# Antibody Mutations Against a Bacterial RNA Methyltransferase, One Variant at a Time

The target is an RNA methyltransferase from Bacteria.

Target sequence: MSYDESLASRVREILSSVAGFSEKKMFGGLCFLIHGNMCCGVLQDELVLRLDPKRAQALLSGPHTRPMDFTGRPMKGFVFVEAGGLATDRQLRDRVSMAREFAQSLPRKTGNKLPPRRSTTPPTKRRRA

Starting antibody Fv, heavy chain (HC) and light chain (LC), each numbered sequentially from its first residue: VH: QVQLQESGAEVMKPGASVKISCKATGYSFEFTLDEWVKQRPGHGLEWIGEIIPFIGIPYYNEKFKGKATFTADTSSNTAYMQLSSLTSEDSAVYYCARLTLKGEYWGQGTTLTVSS VL: DIELTQSPATLSVTPGDSVSLSCRASQSVGSLLHWYQQKSHESPRLLIKYVSESMSGIPSRFSGSGSGTDFTLSINSVETEDFGMYFCQQSDDEPLTFGGGTKLEIK

All structures and binding effects described here are computed predictions; none has been measured.

## 1. HC Ser28Ala and LC Leu32Asp

This variant combines HC Ser28Ala, in CDR-H1, with LC Leu32Asp, in CDR-L1. It is predicted to bind about as well as the starting design, which stays the best design so far. HC Ser28 only grazes the target's Phe27, while Ala28 packs against it. LC Leu32 lies lightly against the target's Gly72 and Pro74; Asp32 instead sits near its Arg126 and Arg127, where opposite charges may attract, though contact is slight. The pose also shifts: LC Tyr50 gains a hydrogen bond to the backbone of Gly72, and LC Ser91 loses one.

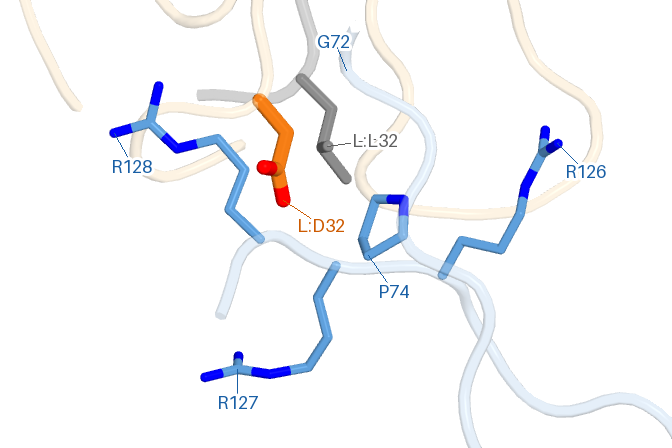
LC Leu32Asp, with the old side chain in gray, the new one in orange and the target's Gly72, Pro74, Arg126, Arg127 and Arg128 in blue. Dashes in these pictures mark polar contacts in a single prediction; the description keeps to bonds found in a majority of the models.

## 2. HC Ser28Asp and LC Tyr50Phe

Here HC Ser28Asp, in CDR-H1, is paired with LC Tyr50Phe, in CDR-L2. The variant is predicted to bind far worse, and neither mutation is kept. In the best design so far, LC Tyr50 hydrogen-bonds to the target's Asp69 and packs against Asp69 and Gly72. Phe keeps the ring but lacks the hydroxyl, so losing that hydrogen bond may be part of the problem. HC Asp28 also brings a charge close to the target's greasy Phe27. The model finds no reliable binding pose, so the two effects can't be separated.

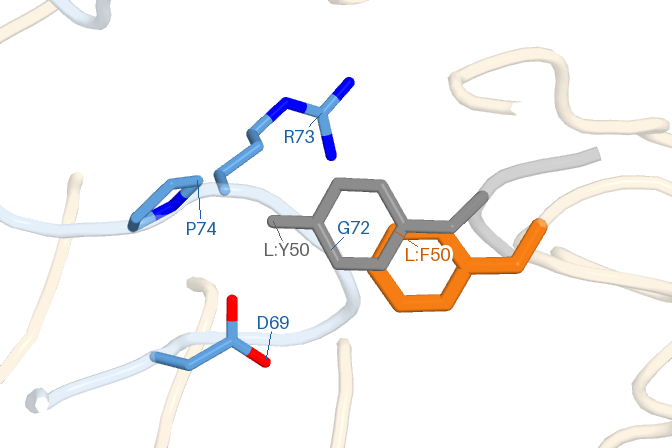
LC Tyr50Phe beside the target's Asp69, Gly72, Arg73 and Pro74.

## 3. HC Phe54Leu

HC Phe54Leu, in CDR-H2, is expected to make no real difference, and the best design so far keeps Phe54. Both side chains pack against the target's Met26 and Met38. Leucine is smaller and not aromatic, but it is still hydrophobic, which probably suits these two methionines well enough. The pose moves a little, and the backbone of the neighboring HC Ile55 picks up a hydrogen bond to the target's Lys109.

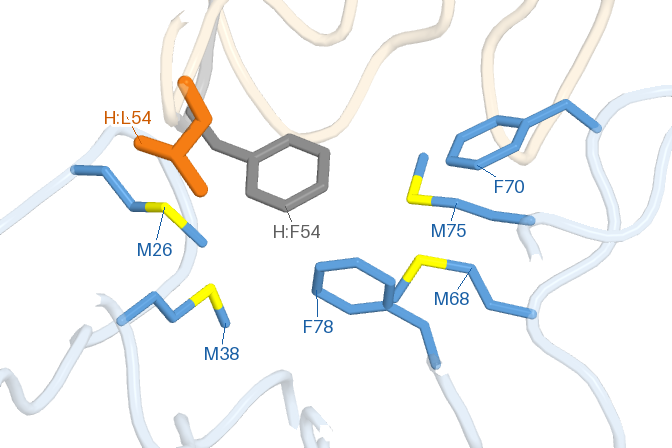
HC Phe54Leu beside the target's Met26, Met38, Met68, Phe70, Met75 and Phe78.

## 4. HC Glu30Asp

By the score, HC Glu30Asp, in CDR-H1, is neither superior nor inferior to the best design so far, which is unchanged. The mutation keeps the negative charge and shortens the side chain by one carbon. Before and after, residue 30 makes only slight contact with the target's Phe27. With so little at stake there, a small change in length would not be expected to matter much.

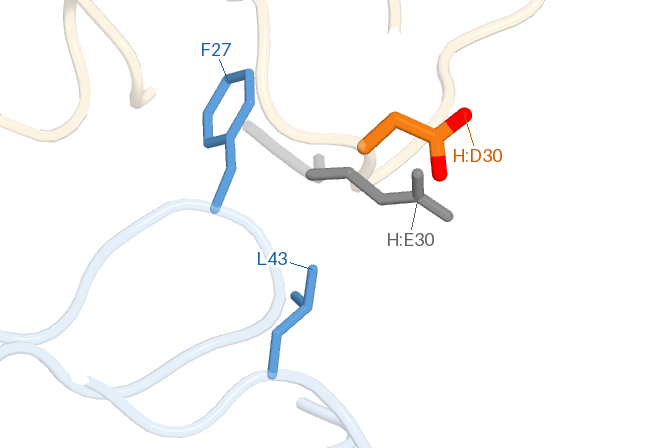
HC Glu30Asp beside the target's Phe27 and Leu43.

## 5. HC Phe29Trp and HC Phe31Gly

Two CDR-H1 mutations come together, HC Phe29Trp and HC Phe31Gly. The variant is predicted to bind about equally well, so both phenylalanines stay. HC Phe31 packs against the target's Met26, Leu43, Val48, Met68 and Phe70; Gly31 has no side chain and keeps only faint contact with Leu43 and Phe70. HC Phe29 leaves the target's Phe27, and Trp29 settles on Ser2, with a backbone hydrogen bond to Gln44.

The pose shifts as well. HC Ile52 now packs on the target's Phe70, HC Pro53 on Phe27 and HC Ile57 on Pro115, and these new contacts may offset what glycine gives up.

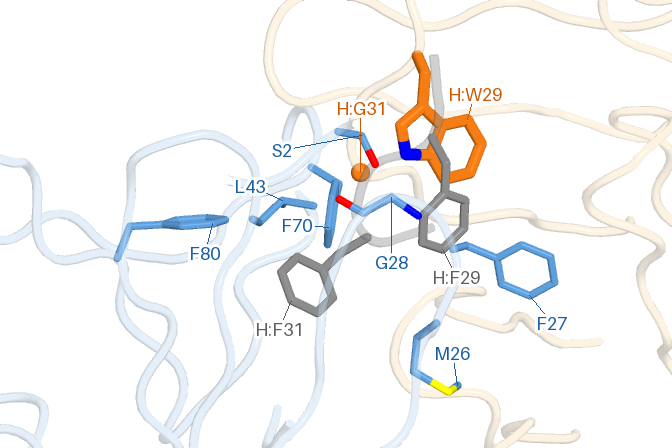
HC Phe29Trp and HC Phe31Gly beside the target's Ser2, Met26, Phe27, Gly28, Leu43, Phe70 and Phe80.

## 6. HC Tyr27Leu

HC Tyr27Leu, at the start of CDR-H1, is predicted to leave binding essentially where it was, and Tyr27 remains. Neither side chain makes lasting contact with the target. Swapping a polar aromatic for a plain hydrophobic residue therefore changes nothing visible at the interface, which fits the flat result.

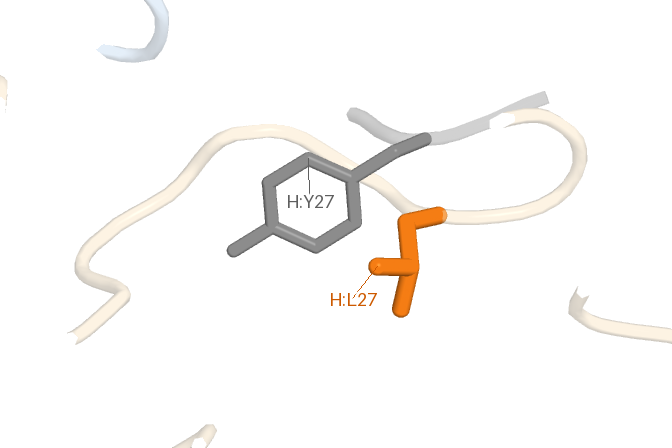
HC Tyr27Leu, with no target residue close enough to be drawn.

## 7. HC Ile57Phe and LC Ser91His

This variant joins HC Ile57Phe, in CDR-H2, to LC Ser91His, in CDR-L3. It is expected neither to help nor to hurt, and the best design so far stands. HC residue 57 touches the target only lightly, at Pro122 as isoleucine and at Pro115 as phenylalanine. LC His91 keeps serine's hydrogen bond to the backbone of the target's Gly72 and adds packing on Arg73.

As the pose shifts, HC Glu50 forms a salt bridge with the target's Arg73, HC Phe54 packs on Phe27, and HC Thr100 pairs backbone to backbone with Thr71. HC Glu104 loses its hydrogen bond to Thr71. The contacts don't explain why these gains bring no predicted benefit.

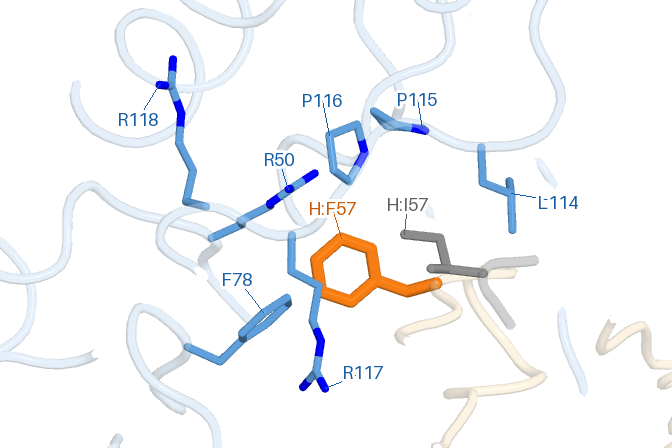
HC Ile57Phe beside the target's Arg50, Phe78, Leu114, Pro115, Pro116, Arg117 and Arg118.

## 8. HC Leu33Trp

HC Leu33Trp, in CDR-H1, is predicted to bind worse and is dropped. HC Leu33 packs against the target's Phe70 and Arg73. Tryptophan is also hydrophobic but much larger, and the model can no longer place the complex with confidence. Its bulk may simply be too much for this spot, though without a dependable pose that remains a guess.

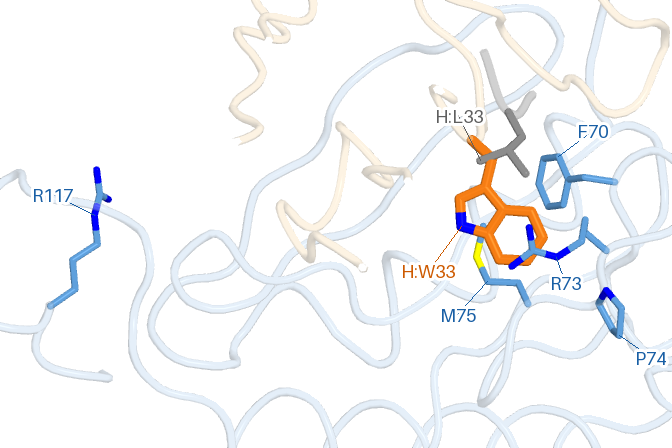
HC Leu33Trp beside the target's Phe70, Arg73, Pro74, Met75 and Arg117.

## 9. HC Thr32Tyr and LC Ser91Ala

HC Thr32Tyr, in CDR-H1, is tested with LC Ser91Ala, in CDR-L3. The pair is predicted to bind better, and both mutations are carried forward in a new best design so far. The direct contacts offer little explanation: HC residue 32 only brushes the target's Phe70 either way, and LC Ala91 gives up serine's hydrogen bond to the backbone of Gly72.

The gains lie elsewhere. HC Glu50 forms a salt bridge with the target's Arg73, and the backbone of HC Thr100 makes hydrogen bonds to Thr71, while HC Glu104 loses its own bond there. These contacts may contribute, but neither mutation can be credited alone.

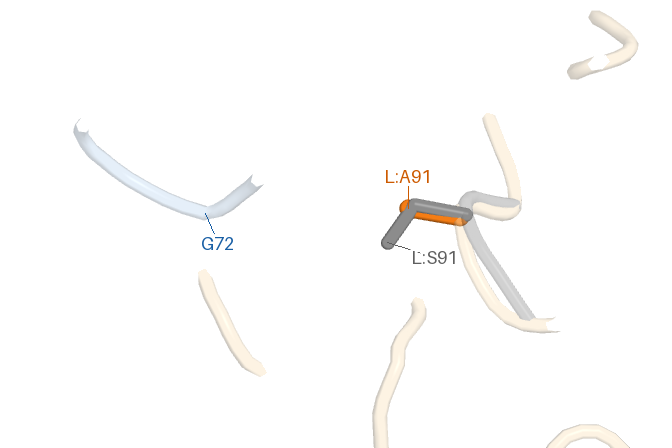
LC Ser91Ala beside the target's Gly72, with the old binder laid onto the new pose.

## 10. HC Phe31Val and HC Gly56Thr

HC Phe31Val, in CDR-H1, comes with HC Gly56Thr, in CDR-H2. The variant is predicted to bind on a par with the best design so far, which keeps Phe31 and Gly56. Valine is smaller than phenylalanine: it still packs on the target's Leu43 and Phe70 but no longer reaches Val48 or Met68. HC residue 56 has no steady target contact in either form. Why the lost packing costs nothing in the ranking is not clear from the contacts.

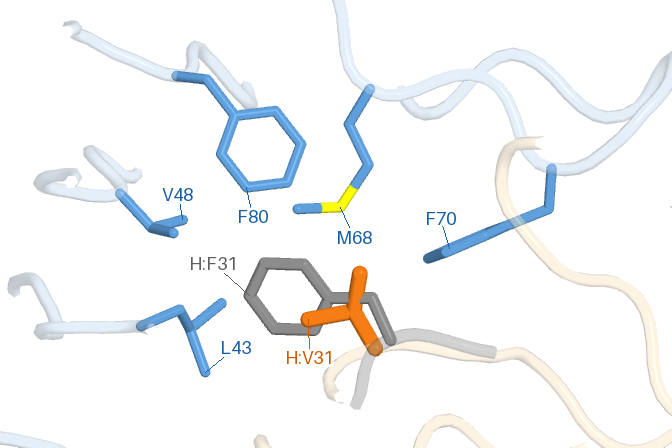
HC Phe31Val beside the target's Leu43, Val48, Met68, Phe70 and Phe80.

## 11. HC Leu33Ile

HC Leu33Ile, in CDR-H1, scores level with the best design so far, so Leu33 stays. Isoleucine keeps the packing on the target's Phe70 and Arg73 and adds Met75. The two side chains are the same size and equally greasy, which probably explains why they are interchangeable here.

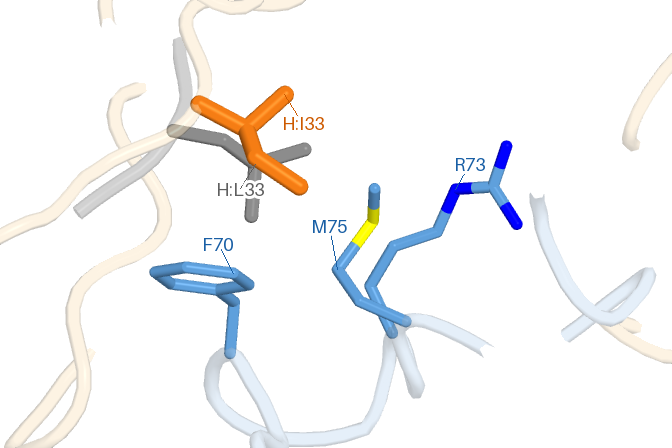
HC Leu33Ile beside the target's Phe70, Arg73 and Met75.

## 12. HC Tyr32Gln and HC Glu104Thr

The next variant carries HC Tyr32Gln, in CDR-H1, and HC Glu104Thr, in CDR-H3. No meaningful change in binding is predicted, and neither mutation is adopted. HC Tyr32 barely meets the target's Phe70, and HC Glu104 barely meets Thr71. Gln32 and Thr104 lose even those touches as the pose shifts. Contacts this weak probably had little to contribute.

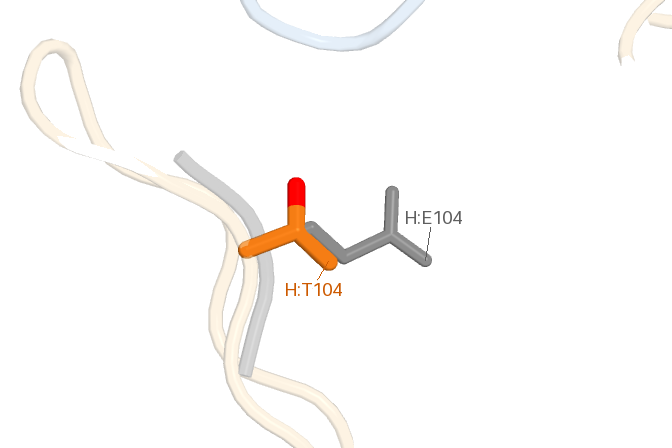
HC Glu104Thr, with the old binder laid onto the new pose and no target residue close enough to be drawn.

## 13. HC Gly103Arg and LC His34Asn

HC Gly103Arg, in CDR-H3, is combined with LC His34Asn, in CDR-L1. The variant is expected to perform about the same, and the best design so far is retained. The backbone of HC Gly103 hydrogen-bonds to the target's Thr71; Arg103 only skims that residue. LC Asn34 keeps histidine's hydrogen bond to the backbone of Gly72 but loses the packing against it.

In the shifted pose, HC Tyr32 packs on the target's Phe27, HC Phe54 on Cys31 and LC Leu46 on Thr71. These may make up for the losses.

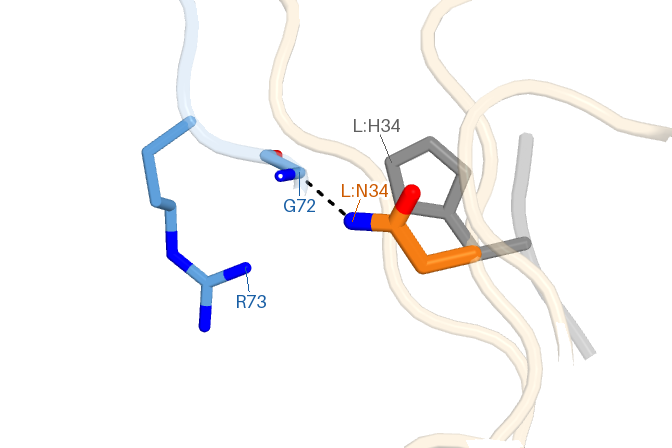
LC His34Asn beside the target's Gly72 and Arg73.

## 14. LC Asp92Met

LC Asp92Met, in CDR-L3, is predicted to bind no better and no worse, and Asp92 is kept. The aspartate makes only passing contact with the target's Arg126, and methionine makes no steady contact at all. Opposite charges could attract here, but the touch is apparently too slight for its loss to register.

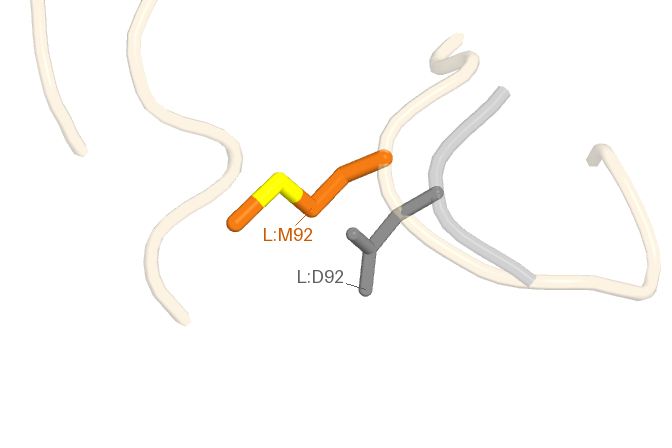
LC Asp92Met, with no target residue close enough to be drawn.

## 15. HC Phe31Trp and HC Glu104Gln

HC Phe31Trp, in CDR-H1, is paired with HC Glu104Gln, in CDR-H3. Together they are predicted to bind better, and both enter the best design so far. HC Phe31 packs on the target's Leu43, Val48, Met68 and Phe70. Trp31 keeps all four and adds Gly29, Cys31 and Met38, as a larger aromatic ring system plausibly would. HC Gln104 turns glutamate's faint touch on Thr71 into packing and a hydrogen bond to its backbone. Either change could be responsible, or both.

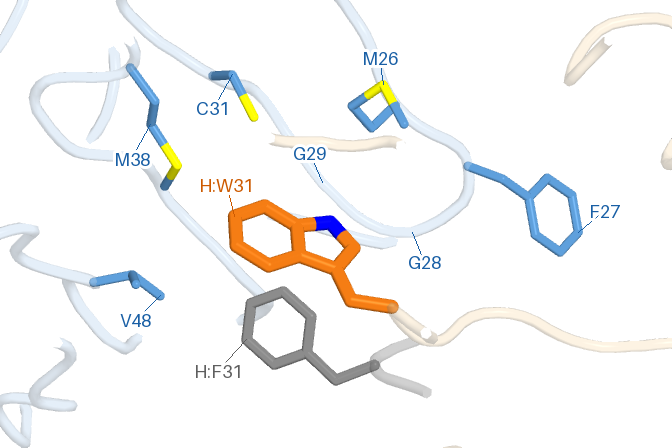
HC Phe31Trp beside the target's Met26, Phe27, Gly28, Gly29, Cys31, Met38 and Val48.

## 16. HC Ile57Glu

HC Ile57Glu, in CDR-H2, is superior to the best design so far by the score and replaces it. HC Ile57 lightly touches the target's Arg50 and Lys109; Glu57 lightly touches Lys109 and Pro116. A negative side chain near these basic residues is a plausible source of the predicted gain, even without a firm salt bridge in this model. One contact is lost elsewhere, the packing of LC Leu32 on the target's Pro74.

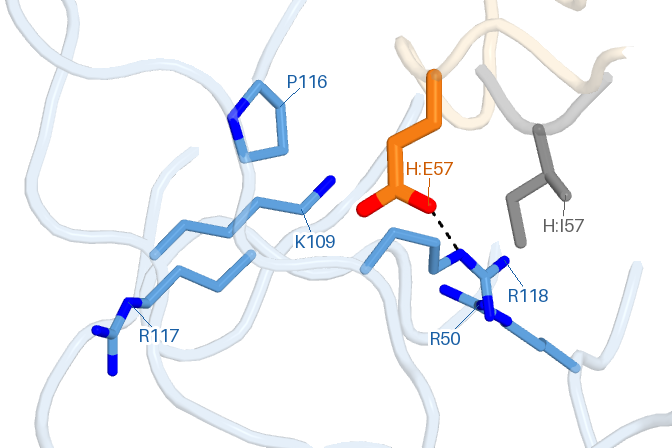
HC Ile57Glu beside the target's Arg50, Lys109, Pro116, Arg117 and Arg118.

## 17. HC Gly56Asp

HC Gly56Asp, in CDR-H2, is predicted to bind better still, and it is carried forward. HC Gly56 has no steady target contact, whereas the backbone of Asp56 hydrogen-bonds to the target's Lys109. The added negative charge may also favor this basic area. Nearby, HC Glu57 now forms a salt bridge with the target's Arg50, and HC Ile55 packs on Met38. LC Leu32 regains its packing on Pro74.

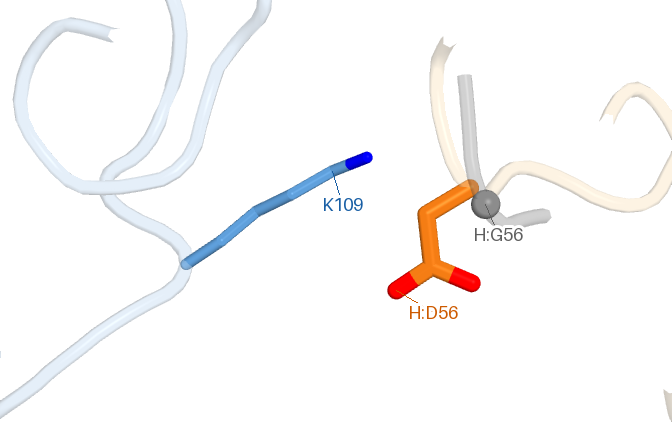
HC Gly56Asp beside the target's Lys109.

## The final design

This last variant is the best overall, and it is predicted to bind far better than the starting design. It carries HC Phe31Trp, Thr32Tyr, Gly56Asp, Ile57Glu and Glu104Gln, plus LC Ser91Ala.

Final design: VH: QVQLQESGAEVMKPGASVKISCKATGYSFEWYLDEWVKQRPGHGLEWIGEIIPFIDEPYYNEKFKGKATFTADTSSNTAYMQLSSLTSEDSAVYYCARLTLKGQYWGQGTTLTVSS VL: DIELTQSPATLSVTPGDSVSLSCRASQSVGSLLHWYQQKSHESPRLLIKYVSESMSGIPSRFSGSGSGTDFTLSINSVETEDFGMYFCQQADDEPLTFGGGTKLEIK

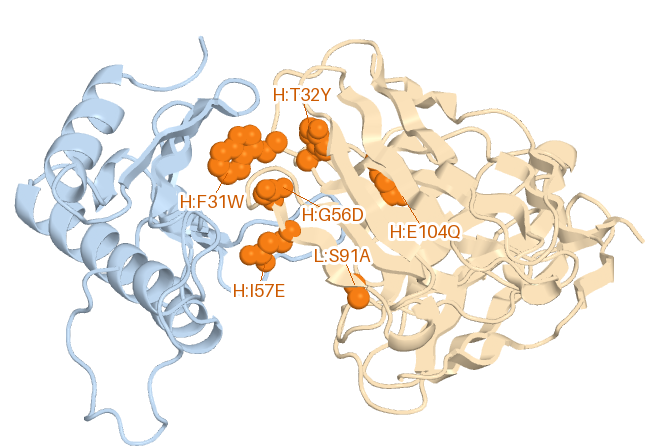
The whole final complex, with the target in pale blue, the binder in pale orange and the side chains that differ from the start as orange spheres.

## What this target wants from a binder

The predictions favor a large aromatic side chain at HC 31, over the target's hydrophobic patch of Met38, Leu43, Val48, Met68 and Phe70. Tryptophan improves the ranking there, though only alongside HC Glu104Gln; glycine and valine, each tested with a second mutation, merely hold level. HC 54 also faces this patch and accepts phenylalanine or leucine.

HC 33 favors a mid-sized hydrophobic residue against Phe70 and Arg73. Leucine and isoleucine rank alike, and tryptophan is the one to avoid.

Negative charge is favored at HC 56 and 57, near the target's Arg50 and Lys109. Each acidic mutation improves the prediction on its own, whereas threonine at 56 and phenylalanine at 57, each tested in a pair, do not.

Around the target's loop from Asp69 to Arg73, polar and acidic partners dominate the final model. HC Glu35, HC Glu50 and LC Glu94 form salt bridges with Arg73, HC Gln104 hydrogen-bonds to the backbone of Thr71, and LC Tyr50 hydrogen-bonds to Asp69. Keeping that tyrosine is the cautious choice, since the variant that lost its hydroxyl fell far behind, although HC Ser28Asp may share the blame. LC 91 seems to need no hydrogen bond of its own: alanine appears in the final design, though it arrived with HC Thr32Tyr.